# A nanobody against the helices and chain ends of prefoldin subunit beta

A site made of helix surfaces and loose chain ends poses a mixed chemical problem. Leucines and a phenylalanine offer greasy surface to cover, but they lie among charged and polar side chains that need either water or a partner. Here the site belongs to prefoldin subunit beta from Candidatus Nanopusillus sp., and the binder is a 118-residue nanobody (VHH). Nothing here is measured; all structures and binding effects are computational predictions.

Target sequence: MELPPEVSQKLEQFEALRQTLYAILMQKQKLKQQYDEIENAINELEKIEPNKKVYKMVGNVMIEKDKDSLINELKEKKEVLEIRLQSLEKQEQKLKEKLEKLQDELEKLLKTTK

Starting nanobody: EVQLVESGGGLVQPGGSLRLSCAASGYTVSDMIVGWYRQAPGKGREFVAAIMLLGSTSYADSVKGRFTISRDNSKNTVYLQMNSLRAEDTAVYYCAAIGLGLGSYQYWGQGTQVTVSS

Predicted complex (target, then binder):
Amino acid sequence: MELPPEVSQKLEQFEALRQTLYAILMQKQKLKQQYDEIENAINELEKIEPNKKVYKMVGNVMIEKDKDSLINELKEKKEVLEIRLQSLEKQEQKLKEKLEKLQDELEKLLKTTK
Amino acid sequence: EVQLVESGGGLVQPGGSLRLSCAASGYTVSDMIVGWYRQAPGKGREFVAAIMLLGSTSYADSVKGRFTISRDNSKNTVYLQMNSLRAEDTAVYYCAAIGLGLGSYQYWGQGTQVTVSS
Repeated sequence: MELPPEVSQKLEQFEALRQTLYAILMQKQKLKQQYDEIENAINELEKIEPNKKVYKMVGNVMIEKDKDSLINELKEKKEVLEIRLQSLEKQEQKLKEKLEKLQDELEKLLKTTK
Repeated sequence: EVQLVESGGGLVQPGGSLRLSCAASGYTVSDMIVGWYRQAPGKGREFVAAIMLLGSTSYADSVKGRFTISRDNSKNTVYLQMNSLRAEDTAVYYCAAIGLGLGSYQYWGQGTQVTVSS
């Protein structure tokens, strides 16, 4: 039995939004991993004795860095990641709302089907 | 080819319970919206319950609190648990589905008879 073309259109929209949501969740997971790595690095750096030299890997080169300078650099990166994660969280919530709305619309169409 | 097969219908006394099954083949039930419809003699077909793609459920007012729809993805099956059955629940029950990537086509089972009688 064939339903109105509107049903097919809403199912296609649903799948497109679902795929976009998966992409957002994957990107969010990647940024969360980077955030956790930065937080671990800050925590370990804070345990190091005062005046001990630390090093940052840049490509294939180890560059000597001041401990406090590196911690500040990592904290700045952490703040940028927090903003990006908040943006992705907002996008995730908007997509979930759109998916729920499409689901409600599909439900209404199915309730009127003989 | 997508096929839906209902089972679990029968004769039951008022106040009794039945569980209907809708086994899907040829497609993954988690990518479908599956609903139950019923048709009593001399009446039109009416909506009973549905389970949506995100897992939310919907019920006709006449069955709320008595019927529960659920989905078991491992068995590719949707269930309708019918409790506190009444004479007015007597009907042929059909499962029907639409699916992601299947266009606007709605697939129907053959139906299973539920009779509630003393």

Numbering runs sequentially along each chain and follows no antibody scheme. Target residues are always marked as such; all others are the nanobody's.

At the start, CDR2 lies against target F14 and the helix running from target L99 to K111. CDR3 covers target L11 and F14 and pairs with the backbone of the target's N-terminus, while D31 in CDR1 forms a salt bridge with target R18. Each mutant is built on, and compared with, the incumbent, the best design up to that point. Swaps come in groups, so explanations are inferences.

## CDR2 around target F14 and Q103

According to the structural model, D31→L + L54→I + Y105→F decreases binding to the target. Leucine cannot keep the salt bridge from D31 to target R18. L54 reaches target F14, L99, E100 and Q103, whereas isoleucine, branched closer to the backbone, meets target F14 and R18. The backbone hydrogen bonds from positions 53 and 54 to target Q103 also go, and F105 shifts from target E2 to M1. Both the lost charge pair and the loosened CDR2 could contribute.

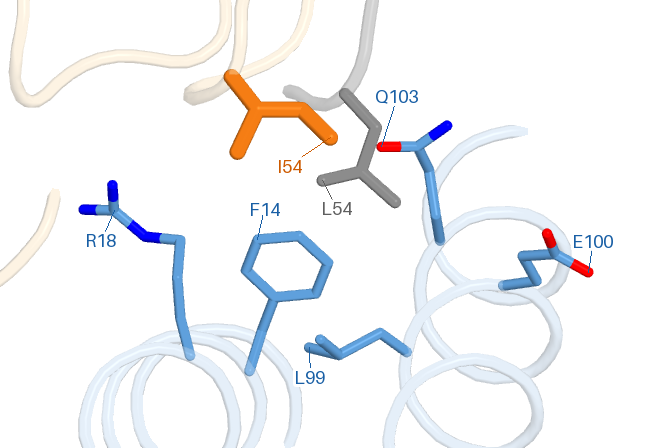
L54→I near target F14, R18, L99, E100 and Q103, with the old side chain gray, the new one orange and target residues blue. Each close-up shows one of several predicted models, with close polar atoms joined by dashes; only those that persist from model to model count as bonds in the text.

With L53→G + S56→N + Y105→A, predicted binding weakens sharply. The mutant has no reliable placement on the target, so only the old contacts can be read. Glycine removes the side chain touching target F14, alanine removes the ring beside target E2, and asparagine alters the group that hydrogen-bonds to target Q103.

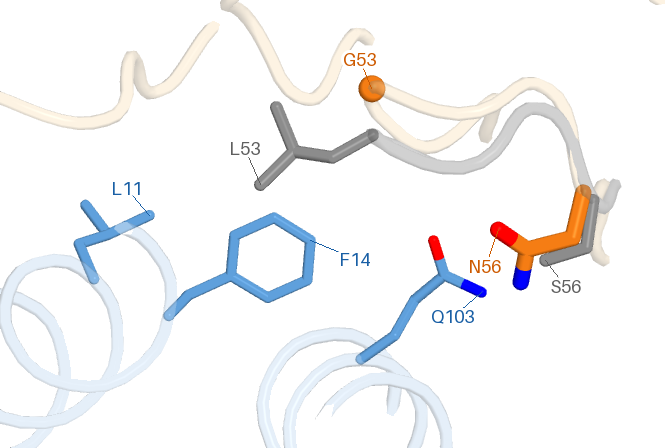
L53→G + S56→N laid onto the incumbent's pose, near target L11, F14 and Q103.

The L53→M + L54→H + G55→S mutant is predicted to bind far less strongly than the incumbent. Again the pose is uncertain. Both leucines against target F14 are replaced, one by a polar ring, and serine may restrict a backbone turn that glycine allows beside target Q103.

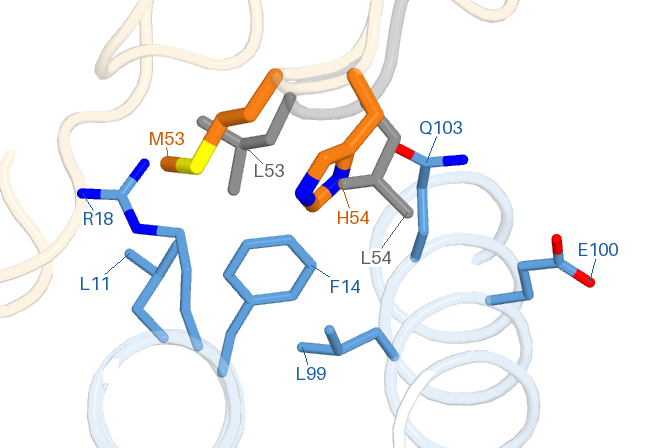
L54→H + L53→M laid onto the incumbent's pose, near target F14, L99, E100 and Q103.

Our model estimates that L54→F + S56→L + S104→W greatly diminishes binding. No dependable complex emerges. L56 cannot make the serine's hydrogen bond to target Q103, and large rings might crowd both the L54 site and the backbone pairing of position 104 with target L3.

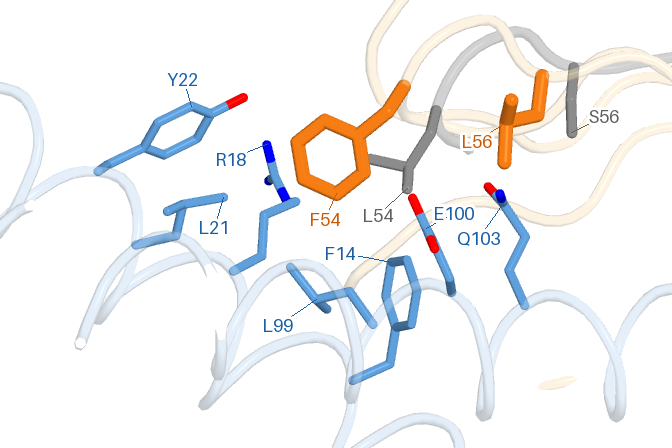
L54→F + S56→L near target F14, R18, L99, E100 and Q103.

## CDR3 and the target's chain ends

What is modeled next is I98→L + Y105→D + Q106→W, and it appears to leave binding about the same. W106 keeps the glutamine's contact with target L3 and adds target L110 and T113, spanning both ends of the chain. However, L98 retains target L3 while letting go of target L11 and L110, D105 has no steady partner, and the backbone hydrogen bonds to target M1 and L3 disappear. Gains and losses may cancel, and the starting design stays the incumbent.

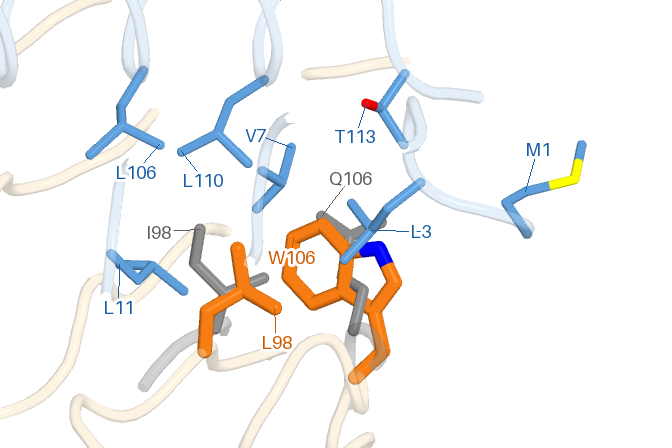
I98→L + Q106→W near target M1, L3, L11, L110 and T113.

According to the structural model, G101→R + S104→K + Q106→W increases binding. Where glycine had no lasting contact, R101 lies along target E15 and forms a salt bridge with it. W106 covers target M1, L3, L110 and T113, and this time the backbone bonds from 104 to target L3 and from 106 to target M1 survive. Contact with target L110 is gained by M52 and lost by I98. A new charge pair and broader cover over intact backbone pairing plausibly explain the result. All three swaps carry forward in the new incumbent.

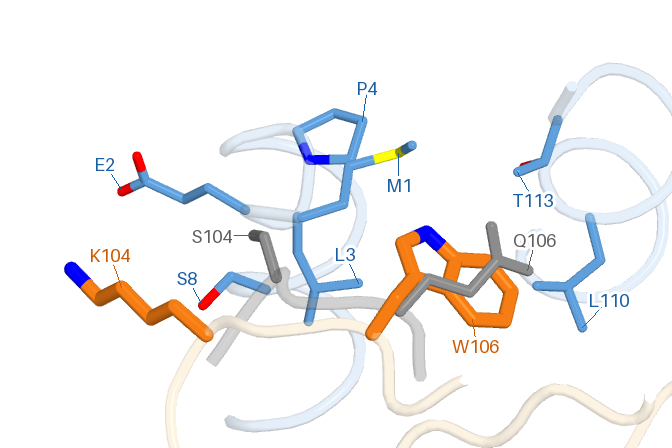
Q106→W + S104→K near target M1, L3, S8, L110 and T113.

## The loops across both helices

With M52→V + L54→W + Y105→F, predicted binding falls steeply. The model cannot place this mutant with confidence. M52 stretches across target Q103, L106, E107 and L110, a span valine is probably too short to cover, and tryptophan is much bulkier than L54. At 105, beside target M1 and E2, only a hydroxyl is removed.

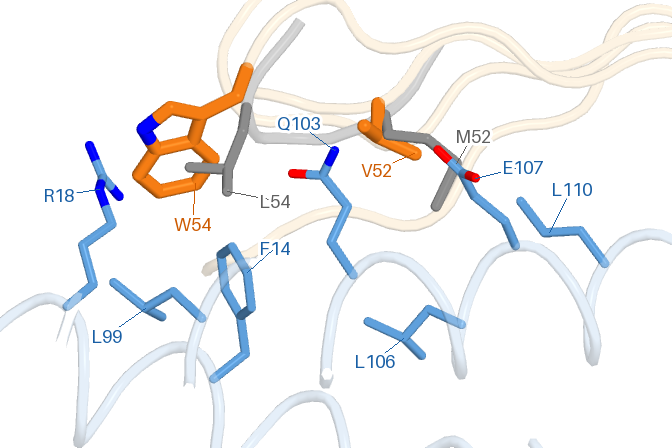
L54→W + M52→V near target F14, L99, Q103, L106, E107 and L110.

The L54→F + K104→Y + W106→Y mutant is expected to bind much less strongly than the incumbent. Its pose is unresolved. Rings again occupy 54 and 104, and tyrosine offers less surface than W106 for joining target M1 and L3 to target L110 and T113.

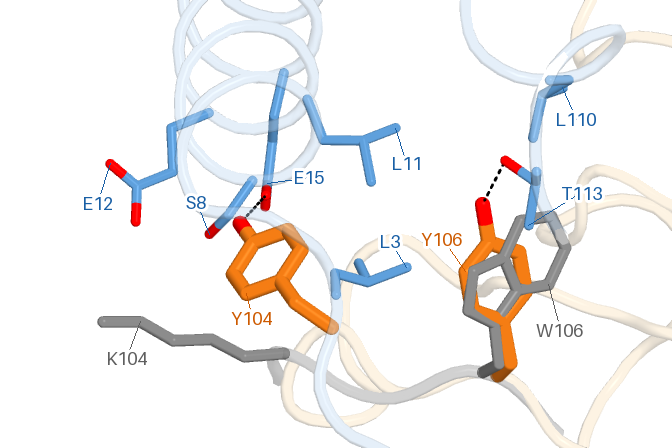
W106→Y + K104→Y near target L3, S8, L11, L110 and T113.

Our model estimates that S58→H + L100→E + K104→Y diminishes binding severely. No trustworthy pose is found. L100 lies against target F14, E15 and R18, so glutamate would bring a charge close to both an aromatic ring and another acid. Histidine also replaces the serine that hydrogen-bonds to target E107 and K111, and a ring returns at 104.

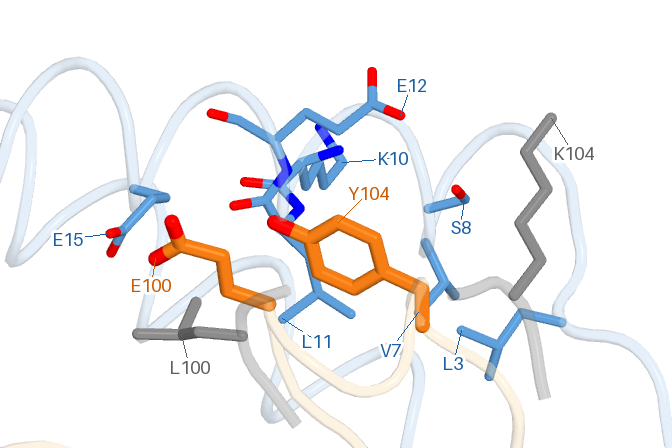
K104→Y + L100→E laid onto the incumbent's pose, near target L3, S8, L11, E12 and E15.

Modeling D31→S + L53→V + G55→H suggests that it badly impairs binding. S31 only brushes target R18, so the salt bridge is gone. V53 still touches target F14, and H55 finds no stable partner. These modest contact changes do not fully explain so large a drop; replacing glycine may also strain the loop.

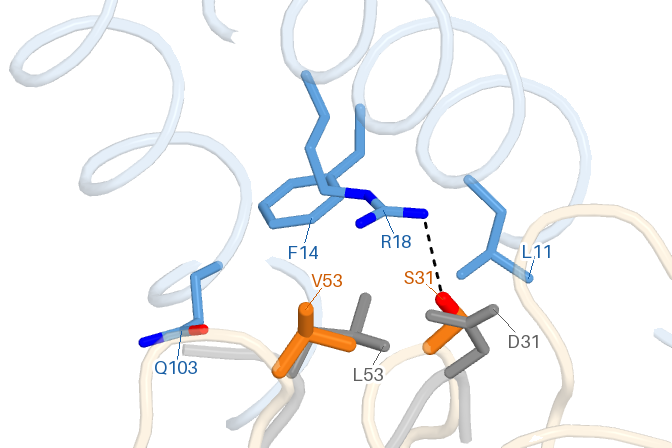
L53→V + D31→S near target L11, F14, R18 and Q103.

According to the structural model, L54→G + G103→S + Y105→N greatly decreases binding. Glycine gives up everything L54 did at target F14, L99, E100 and Q103. S103 makes no steady contact, and N105 merely grazes the target's N-terminus. Elsewhere D31 loses target R18, M52 loses target Q103, and I33 trades target L106 for L11, which suggests a wider loosening.

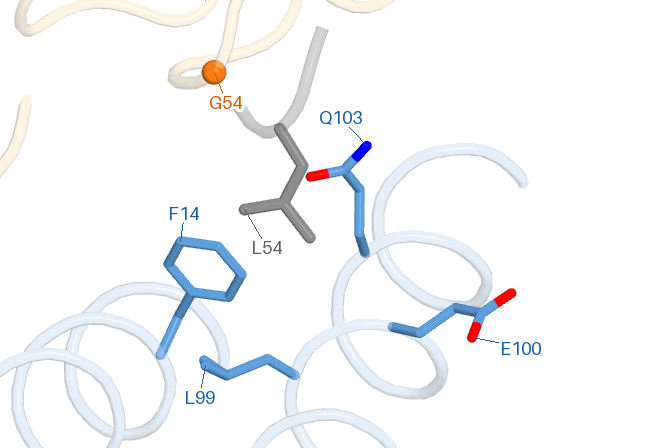
L54→G near target F14, L99, E100 and Q103.

With I33→F + G55→L + Y105→R, computed binding weakens a great deal. F33 keeps the isoleucine's contacts with target L106 and L110 and adds target L11, but M52 loses target L106, perhaps displaced by the ring. L55 gains no partner, and R105 only skims target M1 and E2, where tyrosine rested. Extra hydrophobic contact at one position does not guarantee a better fit overall.

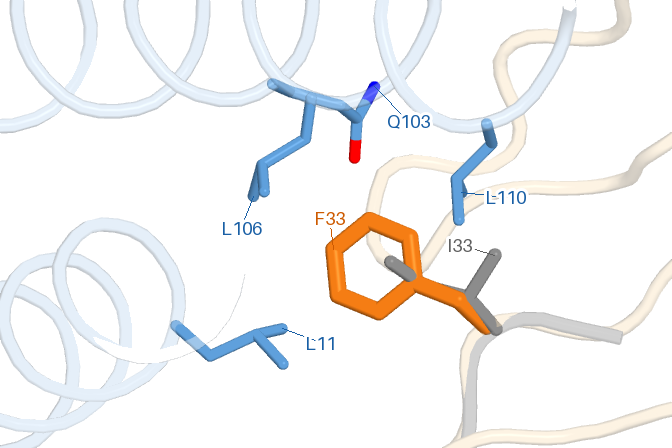
I33→F near target L11, Q103, L106 and L110.

## The rim, from target E107 to the N-terminus

The S58→P + I98→A + Y105→D mutant is predicted to bind more strongly than the incumbent. P58 still touches target E107 but gives up the serine's hydrogen bonds to target E107 and K111. A98 keeps target L3 and releases target L11, while D105 makes only glancing contact. Their neighbors adjust: S56 gains a hydrogen bond to target E107, F47 reaches target L110, and W106 gains target E2 while losing target L110.

The swapped residues touch less than before, so their own contacts do not explain the gain. Proline may stiffen the end of CDR2, and smaller side chains may let CDR3 settle. This mutant becomes the incumbent, with all three swaps kept.

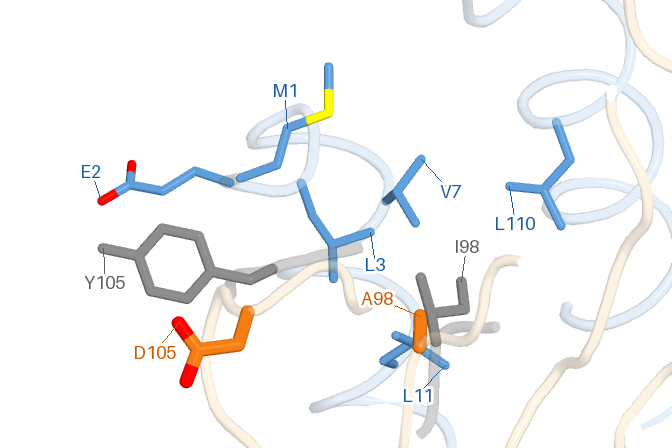
I98→A + Y105→D near target M1, E2, L3, L11 and L110.

Our model estimates that G103→S + K104→R + W106→I diminishes binding. Both backbone bonds to the target's N-terminus persist and R104 adds contact with target S8, while S103 has no steady partner. I106 keeps target E2 and L3 but lacks the tryptophan's cover of target M1, P4 and T113. I33 also loses target L110, and L100 loses target L11. Backbone pairing apparently cannot make up for the reduced cover.

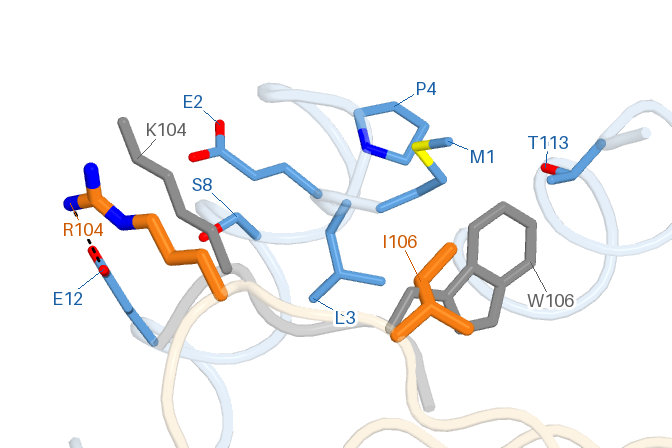
W106→I + K104→R near target M1, E2, L3, P4, S8 and T113.

In the model, S56→H + P58→N + R101→H appears to impair binding heavily. H56 hydrogen-bonds to target E100 and Q103, where serine bonded to target Q103 and E107. N58 adds a hydrogen bond to target K111. H101 avoids the arginine's like-charge approach to target R18, but its link to target E15 is now a hydrogen bond without the salt bridge. L100 also loses target F14, and W106 loses target E2. The new polar contacts seem a poor trade for these losses.

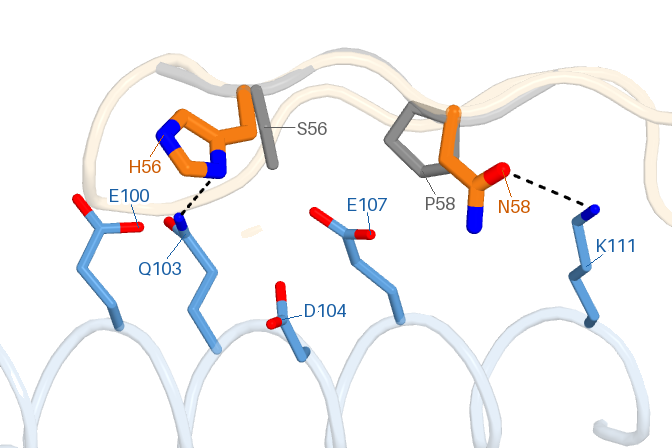
S56→H + P58→N near target E100, Q103, E107 and K111.

According to the structural model, M52→Y + L100→R + W106→D strongly decreases binding. The mutant has no convincing pose. A rigid ring replaces the flexible methionine along target L106 and L110, and charges replace the nonpolar cover over target L11 and F14 and over the target's N-terminus. Any of these could be costly.

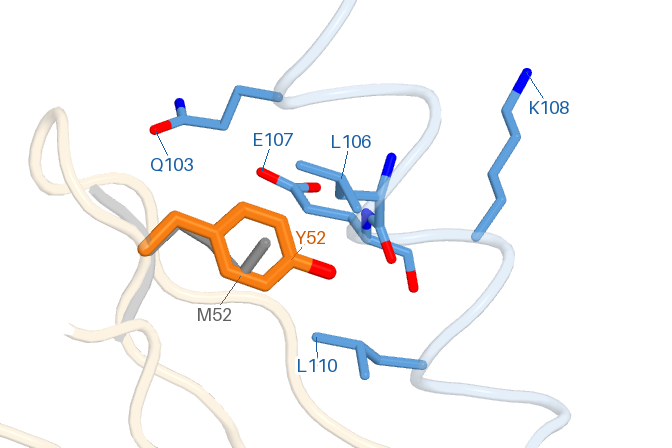
M52→Y laid onto the incumbent's pose, near target Q103, L106, E107 and L110.

With P58→R + Y59→D + G103→S, predicted binding drops a long way. R58 keeps contact with target E107 and forms salt bridges with target D104 and E107, but S56 loses its bond to target E107 and F47 loses target L110. W106 trades target E2 for L110, and positions 59 and 103 remain marginal to the interface. The contacts leave the size of the drop unexplained. Exposed salt bridges may be worth little, or the swaps may disturb the nanobody's own structure.

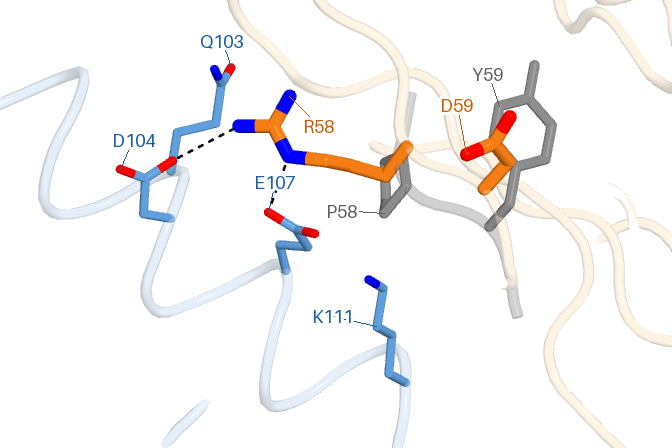
P58→R + Y59→D near target Q103, D104, E107 and K111.

The L53→F + A98→I + K104→S mutant is computed to bind less strongly than the incumbent. F53 keeps target F14 and adds target L11 and a backbone bond to target Q103. I98 regains target L11, and S104 keeps its backbone bond while lying closer against target L3. W106, however, leaves target E2 and P4 for L110. Added bulk near target L11 may shift CDR3, though the contacts alone give no clear answer.

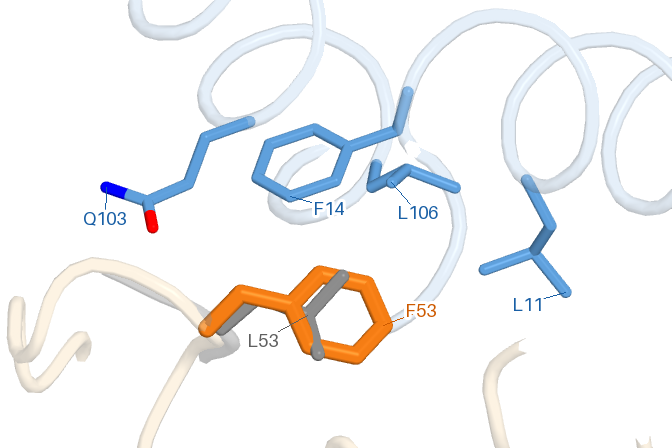
L53→F near target L11, F14, Q103 and L106.

Our model estimates that M32→L + L54→G + S56→G diminishes binding by a wide margin. Position 32 has no steady target contact either way. G54 retains only the backbone bond to target Q103, and G56 cannot make the serine's bonds to target Q103 and E107. D31 loses target R18, L100 loses target F14, and R101 lies less closely against target E15. I33 and L53 move onto target L11, so stripping CDR2 seems to reseat the other loops as well.

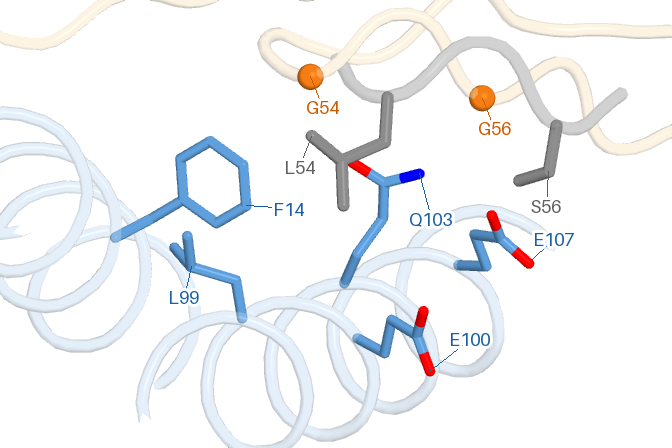
L54→G + S56→G near target F14, L99, E100, Q103 and E107.

## The complete interface

The best design overall carries S58→P + I98→A + G101→R + S104→K + Y105→D + Q106→W. It is predicted to bind far better than the start, with moderate confidence in the modeled interface. Like charges remain close at two spots: R101 near target R18, and framework K64 near target K111.

Final nanobody: EVQLVESGGGLVQPGGSLRLSCAASGYTVSDMIVGWYRQAPGKGREFVAAIMLLGSTPYADSVKGRFTISRDNSKNTVYLQMNSLRAEDTAVYYCAAAGLRLGKDWYWGQGTQVTVSS

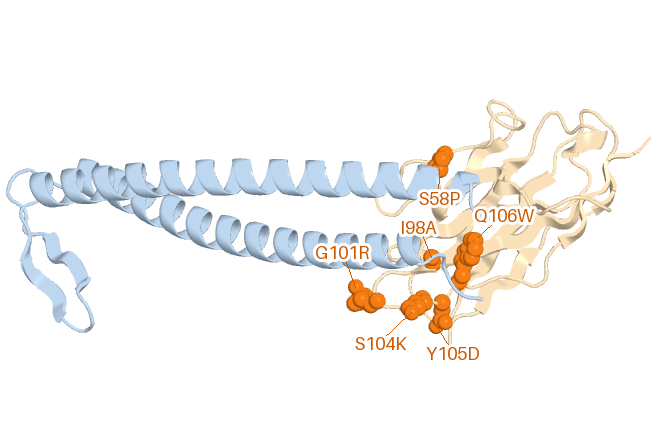
The whole final complex, with the target pale blue, the nanobody pale orange and side chains that differ from the start as orange spheres.

## What this target wants

No swap is tested alone, so these preferences are tentative. The predictions favor medium-sized nonpolar side chains over the helices: I33 and M52 against target L106 and L110, L53 and L100 against target F14, and L54 reaching from target F14 to Q103. Framework Y37 and F47 support this patch at target L110 and K111.

At the edges, they favor an acid at 31 for target R18, arginine at 101 for target E15, and a small hydrogen-bonding residue at 56 for target Q103 and E107. The target's N-terminus is best served by backbone pairing with 104 and 106 and a broad tryptophan ring at 106. Proline at 58, alanine at 98 and aspartate at 105 are favored as a group.

The predictions argue against replacing L54 or the glycines at 55 and 103, putting a charge at 100, or putting a ring at 104. Every mutant with one of these changes is modeled to bind less well. Extra bulk or new polar contacts are also poor bets when neighboring residues lose their hold on the target.